Biochemist: The target is an HTH arsR-type domain-containing protein: MPGELPHPERSDIQLTDVLFALSDPERLAITRQLADGPLDMAECHATDPNLPKSTKSHFMKVLREAGVIRNEPNGRRRILTLRRDDLDALFPGLLDSVLRD

The starting antibody Fv, numbered sequentially along each chain, is: VH: QVQLVQSGAEVKKPGSSVKVSCKASGGRFSSQTIGWVRQAPGQGLEWVGSVLVYYGTANYARKFQGRVTITADKSSNIAYMELTSLRFEDTAVYYCARTRLLTLIDDEDRSIAVMDVWGQGTTVTVSS VL: QSALTQPPSASGSPGQSVTISCTGTYNDIGEDYYVSWYQQHAGKVPKLMIFEDDERASGVPDRFSGSKSGNTASLTVSGLQAEDEADYYCSSSEVDSETSVFGGGTKLTVL

In silico complex, binder last:
């Protein structure tokens, strides 16, 4: 399907991949913005306003492939969400700690 | 439902300044942009500027550079537009508008800006 | 930058179709520029009708359609109704830009 991207199944999500994905300050900042619900990819902002857009896209890919976020088309839009249901099931308390400032 | 509510009408003298507020309720204020558009009596729409709330960075139409300051307060969900050195031709209705940034589906590194929700407008009258 | 050119007026009878043009220079409408259309009834605030050249905003009837070819964008209102009588503005923004320019507006009269 055009616009669809691969996401790991819940059973393929590994704790070490999640921790690696969250170990970068920019990827953590992206993740925290999604705590209050979905955002258009363009409305999810890097901490550095001058970060190249291709670098931001790469950070989103790392988060997606680790199972931290979903990146899905919705009409002509691209919507990011946290995989809260999956992460809470696999690693209770982890995401709550990560989202706490 | 996102709503934008603006401050009330102002009557100002030439040479003075005005500061219009725009309070957003609902939505994701800190992730979005607030644009400002004015309309002089019997005239068309004119873009004044905008602020990207997350960074607090503003862009202004060249015509207004040096006289306009657009800011946002994340904690109160209020954006402001201040216009100084007012002239008679600044008499207009000033609108704020929530501006969405939308990712292009076929090129996720690119986006467009869309003013999808508008405030009720604030009439600013400059008279002696 | 450059103003977008719209006809100052347009008219049609109920049930007809009317097309309003919005013409710019190469650097105002073209490949890397996206057009929006706004409706403004007398004494009311502007309302977004079309964005991204041809996508209807939520709640906008499908008798409103947008298109873009070369340096010209068009808004077509089919099945014209009395409530469509309003001013219509195009705007253009460059991809990845937060700046916008507006056309001069077109007064649509329903006869």
């Amino acid at each position: 399907m055009p616009g669809e991207l691969p996401h790991p199944e819940r059973s393929d999500i590994q704790l070490t991949d999640v921790l690696f994905a969250l170990s970068d300050p920019e990827r953590l900042a992206i993740t925290r913005q999604l705590a209050d619900g979905p955002l258009d990819m363009a409305e999810c902002h890097a901490t550095d306003p001058n970060l190249p857009k291709s670098t931001k896209s790469h950070f989103m890919k790392v988060l997606r492939e680790a199972g931290v976020i979903r990146n899905e088309p919705n009409g002509r839009r691209r919507i990011l969400t946290l995989r809260r249901d999956d992460l809470d099931a696999l690693f209770p308390g982890l995401l709550d700690s990560v989202l706490r400032d | 439902q996102v709503q934008l509510v603006q401050s009330g009408a102002e009557v100002k003298k030439p040479g003075s300044s005005v500061k219009v507020s725009c309070k957003a309720s609902g939505g994701r204020f800190s992730s979005q942009t607030i644009g400002w558009v004015r309309q002089a009596p019997g005239q068309g729409l004119e873009w004044v500027g905008s602020v990207l709330v997350y960074y607090g960075t503003a862009n202004y139409a060249r015509k207004f550079q040096g006289r306009v300051t657009i800011t946002a307060d994340k904690s109160s969900n209020i954006a402001y537009m201040e216009l100084t050195s007012l002239r008679f031709e600044d008499t207009a209705v000033y609108y704020c508008a929530r501006t969405r940034l939308l990712t292009l589906i076929d090129d996720e590194d690119r986006s467009i800006a869309v003013m999808d929700v508008w405030g009720q407008g604030t009439t600013v009258t400059v008279s002696s | 930058q450059s103003a977008l050119t719209q006809p100052p007026s347009a008219s049609g009878s109920p049930g007809q179709s009317v097309t309003i043009s919005c013409t710019g220079t190469y650097n105002d409408i073209g490949e890397d520029y996206y057009v929006s259309w706004y409706q403004q009834h007398a004494g009311k605030v502007p309302k977004l009708m079309i964005f991204e050249d041809d996508e209807r905003a939520s709640g906008v009837p499908d008798r409103f359609s947008g298109s873009k070819s070369g340096n010209t964008a068009s808004l077509t209102v089919s099945g014209l109704q009395a409530e469509d009588e309003a001013d219509y503005y195009c705007s253009s923004s460059e991809v990845d830009s937060e700046t916008s320019v507006f056309g001069g507006g077109t007064k649509l009269t329903v006869l």

All structures and binding effects here are computed rather than measured.

Would VH Tyr55→Asp with VH Asp109→Val make the predicted binding worse or better?

Structural biologist: Much worse. In CDR-H2, Tyr55 lies against target His45, Ala46 and Pro49 and hydrogen-bonds to the Ala46 backbone, whereas Asp only grazes Pro49. In CDR-H3, Val109 reaches target Met41 and Lys56 but gives up Asp109's contact with Lys53 and hydrogen bond to Ser57. Either change could be responsible.

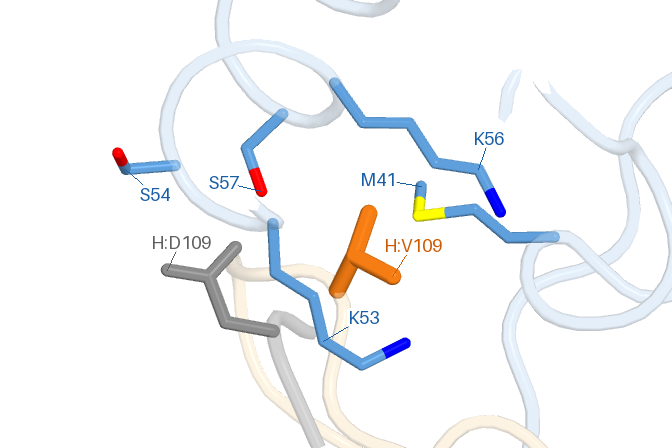
VH Asp109→Val, with the old side chain gray, the new one orange, and target Met41, Lys53, Lys56 and Ser57 blue. Dashes in these pictures mark polar contacts in a single prediction; the text follows the consensus of the predictions, so the two can differ.

Biochemist: Where does VH Thr103→Ser with VL Glu52→Leu land relative to the running best?

Structural biologist: Above it in the predictions, so both changes carry forward. Ser103 in CDR-H3 keeps the hydrogen bonds to target Asp40. It trades threonine's packing on Met41 and Arg78, and its bond to the Ala42 backbone, for a bond to the Arg78 backbone. Leu52 in CDR-L2 preserves a main-chain hydrogen bond to target Arg76. A smaller hydroxyl residue may fit more easily, but neither change is tested alone.

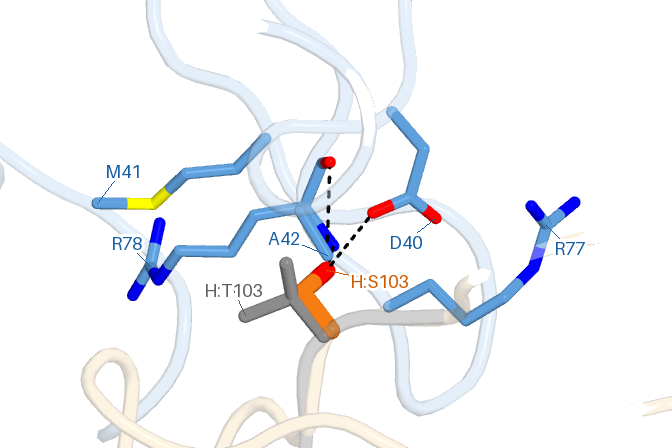
VH Thr103→Ser beside target Asp40, Met41, Ala42 and Arg78.

Biochemist: Is the interaction likely to be reinforced by VH Tyr54→Leu?

Structural biologist: No, likely undermined. This CDR-H2 tyrosine rests on target Gln33 and His45, while leucine keeps only His45. The longer aromatic side chain seems better at spanning both.

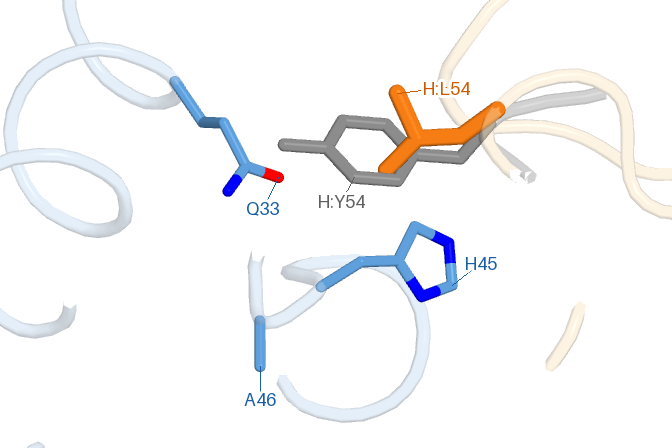
VH Tyr54→Leu near target Gln33 and His45.

Biochemist: Should VH Ser31→Asp with VH Tyr55→Glu bind worse than the running best?

Structural biologist: Yes, far worse by prediction. Ser31 in CDR-H1 normally sits against target Glu43, with a main-chain hydrogen bond to His45. An acid there might repel Glu43, and Glu55 removes the aromatic ring. The mutant has no reliably predicted placement, so these explanations are tentative.

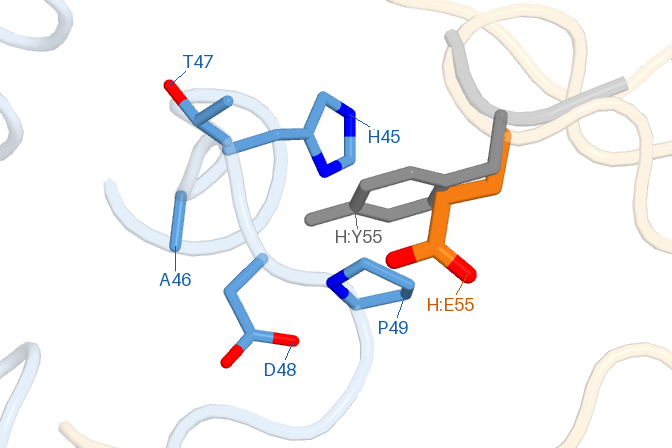
VH Tyr55→Glu, overlaid on the earlier design's pose, near target His45, Ala46 and Pro49.

Biochemist: Would VH Leu52→Phe help or hurt in the model?

Structural biologist: It hurts badly. This CDR-H2 leucine only brushes target His45. Phenylalanine presses against it, but VH Ser31 and Tyr55 both lose their own contacts with that histidine, suggesting that the ring crowds out useful neighbors.

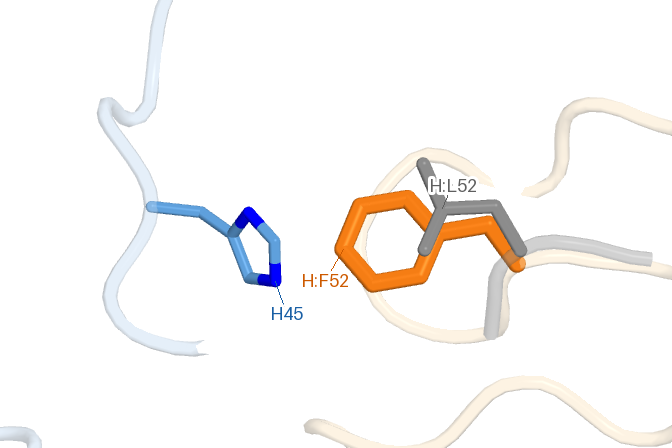
VH Leu52→Phe beside target His45.

Biochemist: How does VH Ser103→Ala with VH Ile105→Leu compare with the running best?

Structural biologist: It is predicted to fall far below. Alanine has no hydroxyl, and the hydrogen bonds to target Asp40 and Arg78 disappear. Ile105, also in CDR-H3, nestles against target Gly3, Pro73, Arg76 and Arg78 and bonds to Arg76 backbone to backbone. Leucine retains only the packing on the arginines. Both polarity and shape may matter.

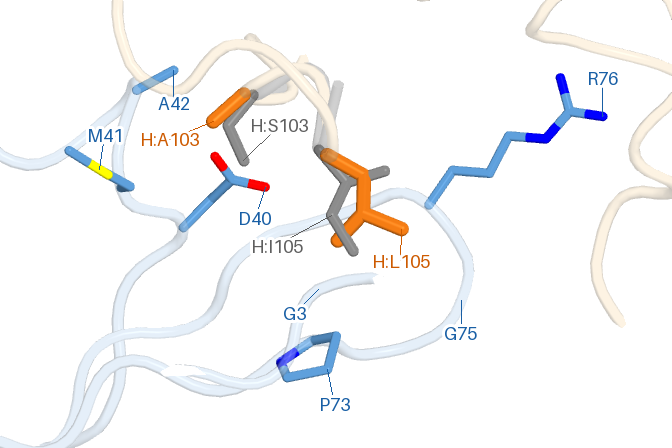
VH Ser103→Ala and Ile105→Leu among target Gly3, Asp40, Pro73 and Arg76.

Biochemist: Is VH Arg28→Lys with VH Arg100→Ile likely to strengthen the interaction?

Structural biologist: No, it is likely much weakened. Arg28 in CDR-H1 hydrogen-bonds to the backbone of target Gln33, Gly37 and Pro38 and leans on Asp36 and Leu39. Lysine, lacking the branched guanidinium group, keeps only the Gln33 bond. In CDR-H3, Ile100 also forfeits a salt bridge to target Glu43.

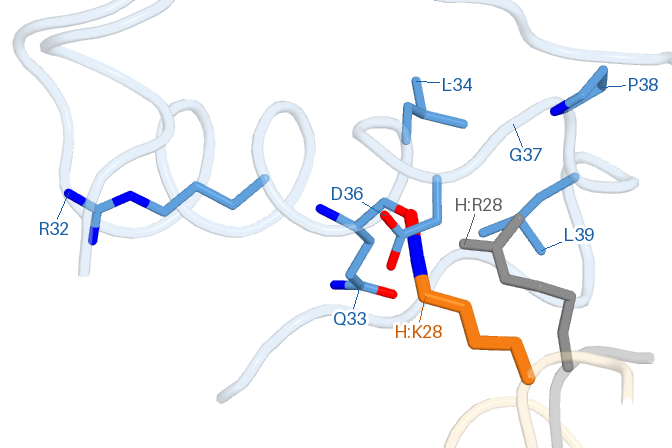
VH Arg28→Lys near target Gln33, Gly37 and Pro38.

Biochemist: Should we expect weaker binding from VH Leu102→Trp?

Structural biologist: Yes, much weaker in the model. Both residues lie against target Arg77 from CDR-H3, but with tryptophan, VH Glu108 loses its packing on target Met41 and its salt bridge to Arg78. The extra bulk may disturb the loop.

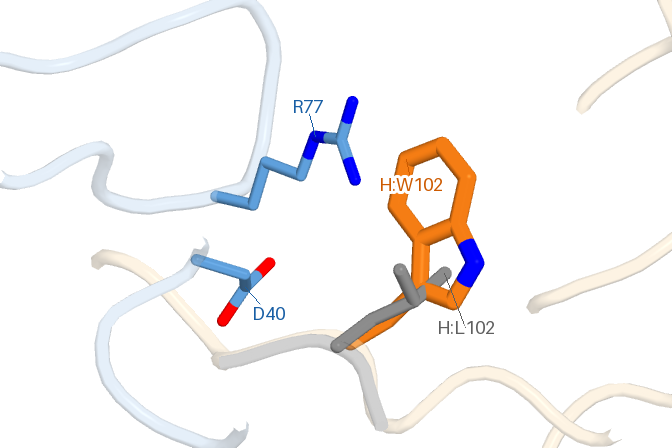
VH Leu102→Trp beside target Asp40 and Arg77.

Biochemist: Would VH Arg100→Tyr with VH Glu108→Asp worsen or improve predicted binding?

Structural biologist: It worsens greatly. Tyrosine contacts target Glu43 and hydrogen-bonds to Arg77, but cannot form arginine's salt bridge. Asp108, one carbon shorter than glutamate, holds neither Met41 nor Arg78 on the target. Two ion pairs vanish together, so their costs cannot be separated.

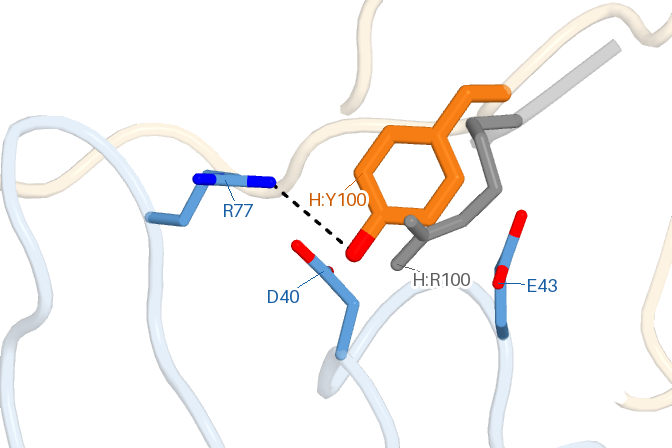
VH Arg100→Tyr near target Glu43 and Arg77.

Biochemist: Where does VH Ser103→Tyr with VH Ile105→Val rank?

Structural biologist: Far below the running best, as modelled. Tyr103 finds target Ala42 and the Arg76 backbone but abandons Asp40 and Arg78, while Val105 merely skims Arg76. The main-chain hydrogen bonds from VH Leu101 to target Glu43 and from VL Leu52 to Arg76 also go, suggesting a wider rearrangement.

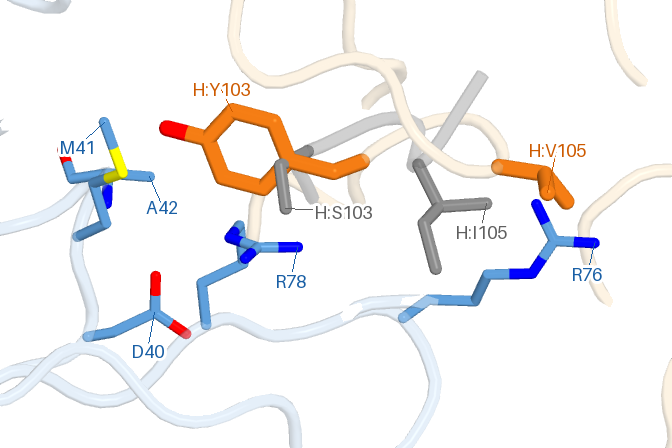
VH Ser103→Tyr and Ile105→Val, with the old binder overlaid on the new pose, near target Asp40, Ala42, Arg76 and Arg78.

Biochemist: Is VH Arg28→Tyr likely to reinforce the interaction?

Structural biologist: No, it probably weakens it. Tyrosine still touches target Leu39, but a bond to the Asp36 backbone replaces those to Gln33, Gly37 and Pro38. Like lysine, it seems unable to match arginine's spread of hydrogen-bond donors.

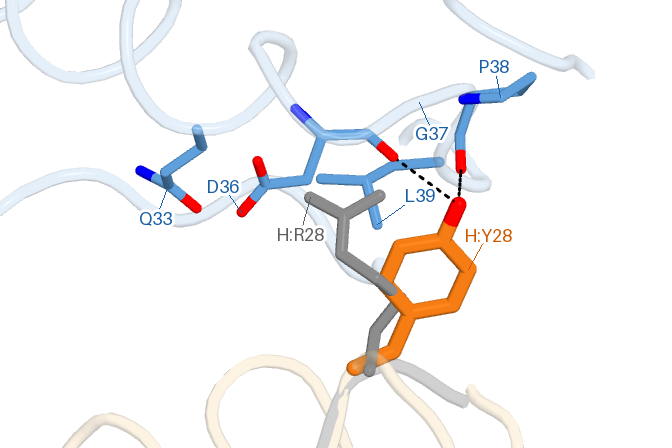
VH Arg28→Tyr beside target Gln33, Asp36, Gly37, Pro38 and Leu39.

Biochemist: Should VH Leu101→Lys with VL Asp54→Gln bind less well than the running best?

Structural biologist: Yes, the predicted drop is large. Lys101 in CDR-H3 keeps leucine's contacts with target Ala42 and Glu43 without gaining an ion pair. Neutral Gln54 in CDR-L2 loses the salt bridge to target Arg76, and VH Glu108 loses its bridge to Arg78. Those losses are plausible causes, though the lysine may contribute.

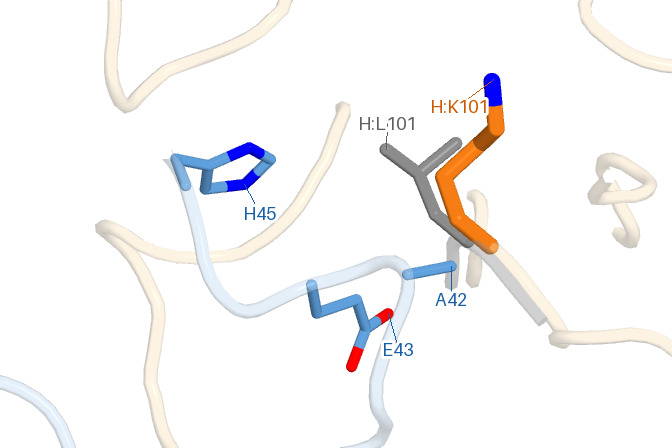
VH Leu101→Lys near target Ala42 and Glu43.

Biochemist: Would VH Arg100→Gly make the modelled binding worse or better?

Structural biologist: Far worse. Without a side chain, both the packing and the salt bridge with target Glu43 go. This single change points to the arginine's importance, although glycine may also loosen the loop.

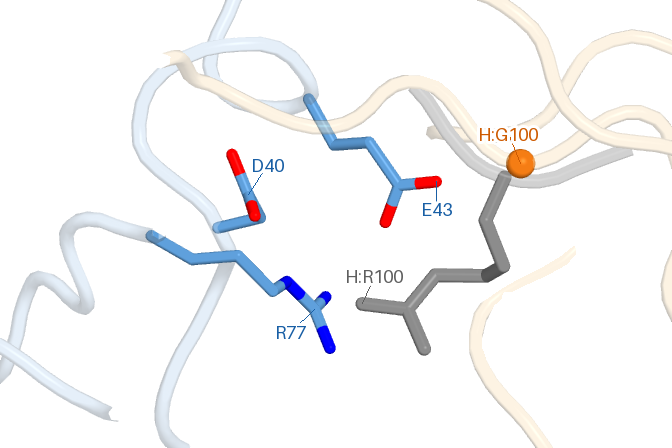
VH Arg100→Gly near target Glu43 and Arg77.

Biochemist: Where does VH Ser111→Gly fall against the running best?

Structural biologist: Far below it in the predictions. This CDR-H3 serine only grazes target Ala42 and Lys53, and glycine only Ala42, so direct contacts explain little. VH Asp109 does lose its hydrogen bond to target Ser57, perhaps because the loop is less well held.

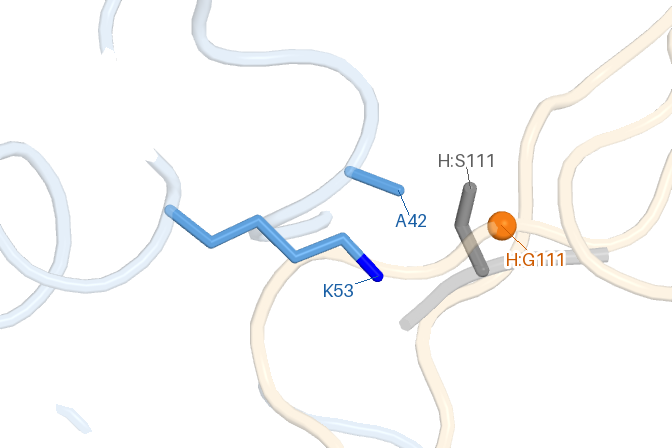
VH Ser111→Gly near target Ala42 and Lys53.

Biochemist: Is VH Arg100→Thr likely to strengthen binding?

Structural biologist: No, it is expected to weaken it greatly. Short, neutral threonine scarcely reaches target Glu43 or Arg77. Isoleucine, tyrosine, glycine and threonine all lack the bridge to Glu43, which suggests that this position needs a long, positive side chain.

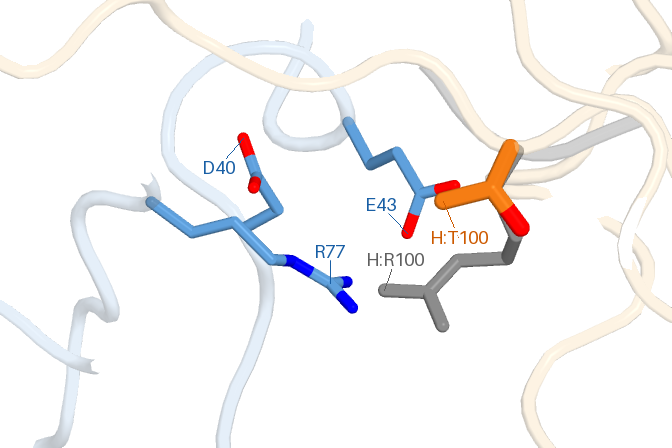
VH Arg100→Thr near target Glu43 and Arg77.

Biochemist: Should VL Leu52→Asp bind worse than the running best?

Structural biologist: No, it is predicted to bind better, and it carries forward. Aspartate keeps the main-chain hydrogen bond to target Arg76 and adds salt bridges to Arg76 and Arg77. VH Ser103 also gains a main-chain bond to Arg77. The original glutamate made neither bridge, so placement of the charge probably matters.

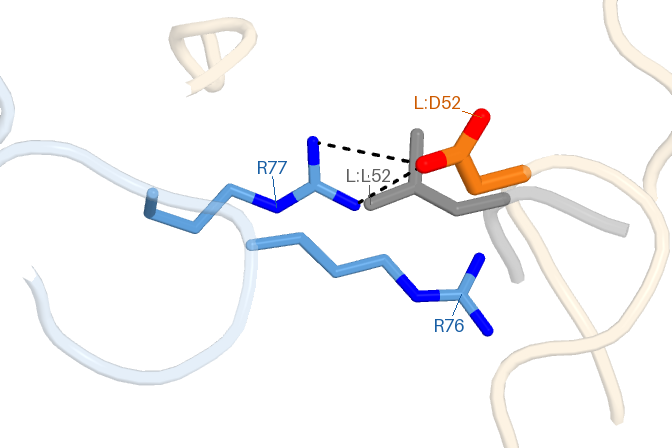
VL Leu52→Asp beside target Arg76 and Arg77.

Biochemist: Which design is best overall?

Structural biologist: That mutant, which differs from the start by VH Thr103→Ser and VL Glu52→Asp. It is predicted to bind better than the starting Fv, with a confidently modelled interface: VH: QVQLVQSGAEVKKPGSSVKVSCKASGGRFSSQTIGWVRQAPGQGLEWVGSVLVYYGTANYARKFQGRVTITADKSSNIAYMELTSLRFEDTAVYYCARTRLLSLIDDEDRSIAVMDVWGQGTTVTVSS VL: QSALTQPPSASGSPGQSVTISCTGTYNDIGEDYYVSWYQQHAGKVPKLMIFDDDERASGVPDRFSGSKSGNTASLTVSGLQAEDEADYYCSSSEVDSETSVFGGGTKLTVL

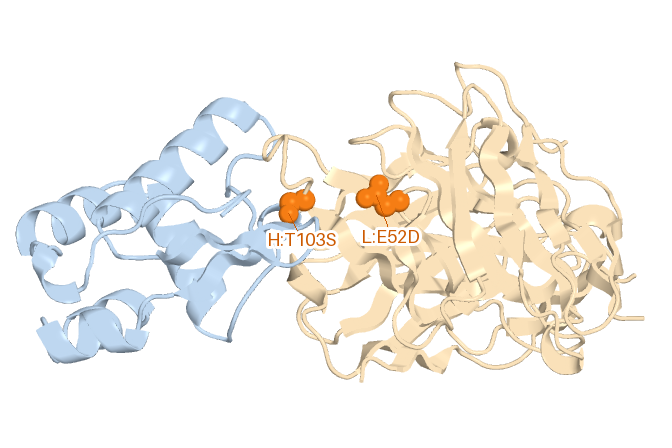
The final complex, with the target pale blue, the binder pale orange and the side chains that differ from the start as orange spheres.

Biochemist: What does this target want from a binder?

Structural biologist: The predictions favor well-placed acids around the target's arginines: VL Asp52, Asp54 and Glu55 at Arg76 and Arg77, and VH Glu108 at Arg78. They favor arginine at VH 100 for target Glu43, and at VH 28 for the backbone of Gln33, Gly37 and Pro38. VH Tyr54 and Tyr55 supply aromatic surfaces around target His45, VH Ser103 offers a small hydroxyl to Asp40, and VH Ile105 fits against Pro73 and Arg76. The best design also keeps VH Asp109 at target Ser57 and VL Asp96 at Lys53, though neither is tested alone.

The predictions disfavor bulky rings at VH 52 and 102, glycine at VH 111, and replacing either binder arginine. With evidence only from paired changes, they also argue against acids at VH 31 and 55, losing the serine at VH 103, reshaping VH Ile105, shortening VH Glu108 and neutralizing VL Asp54.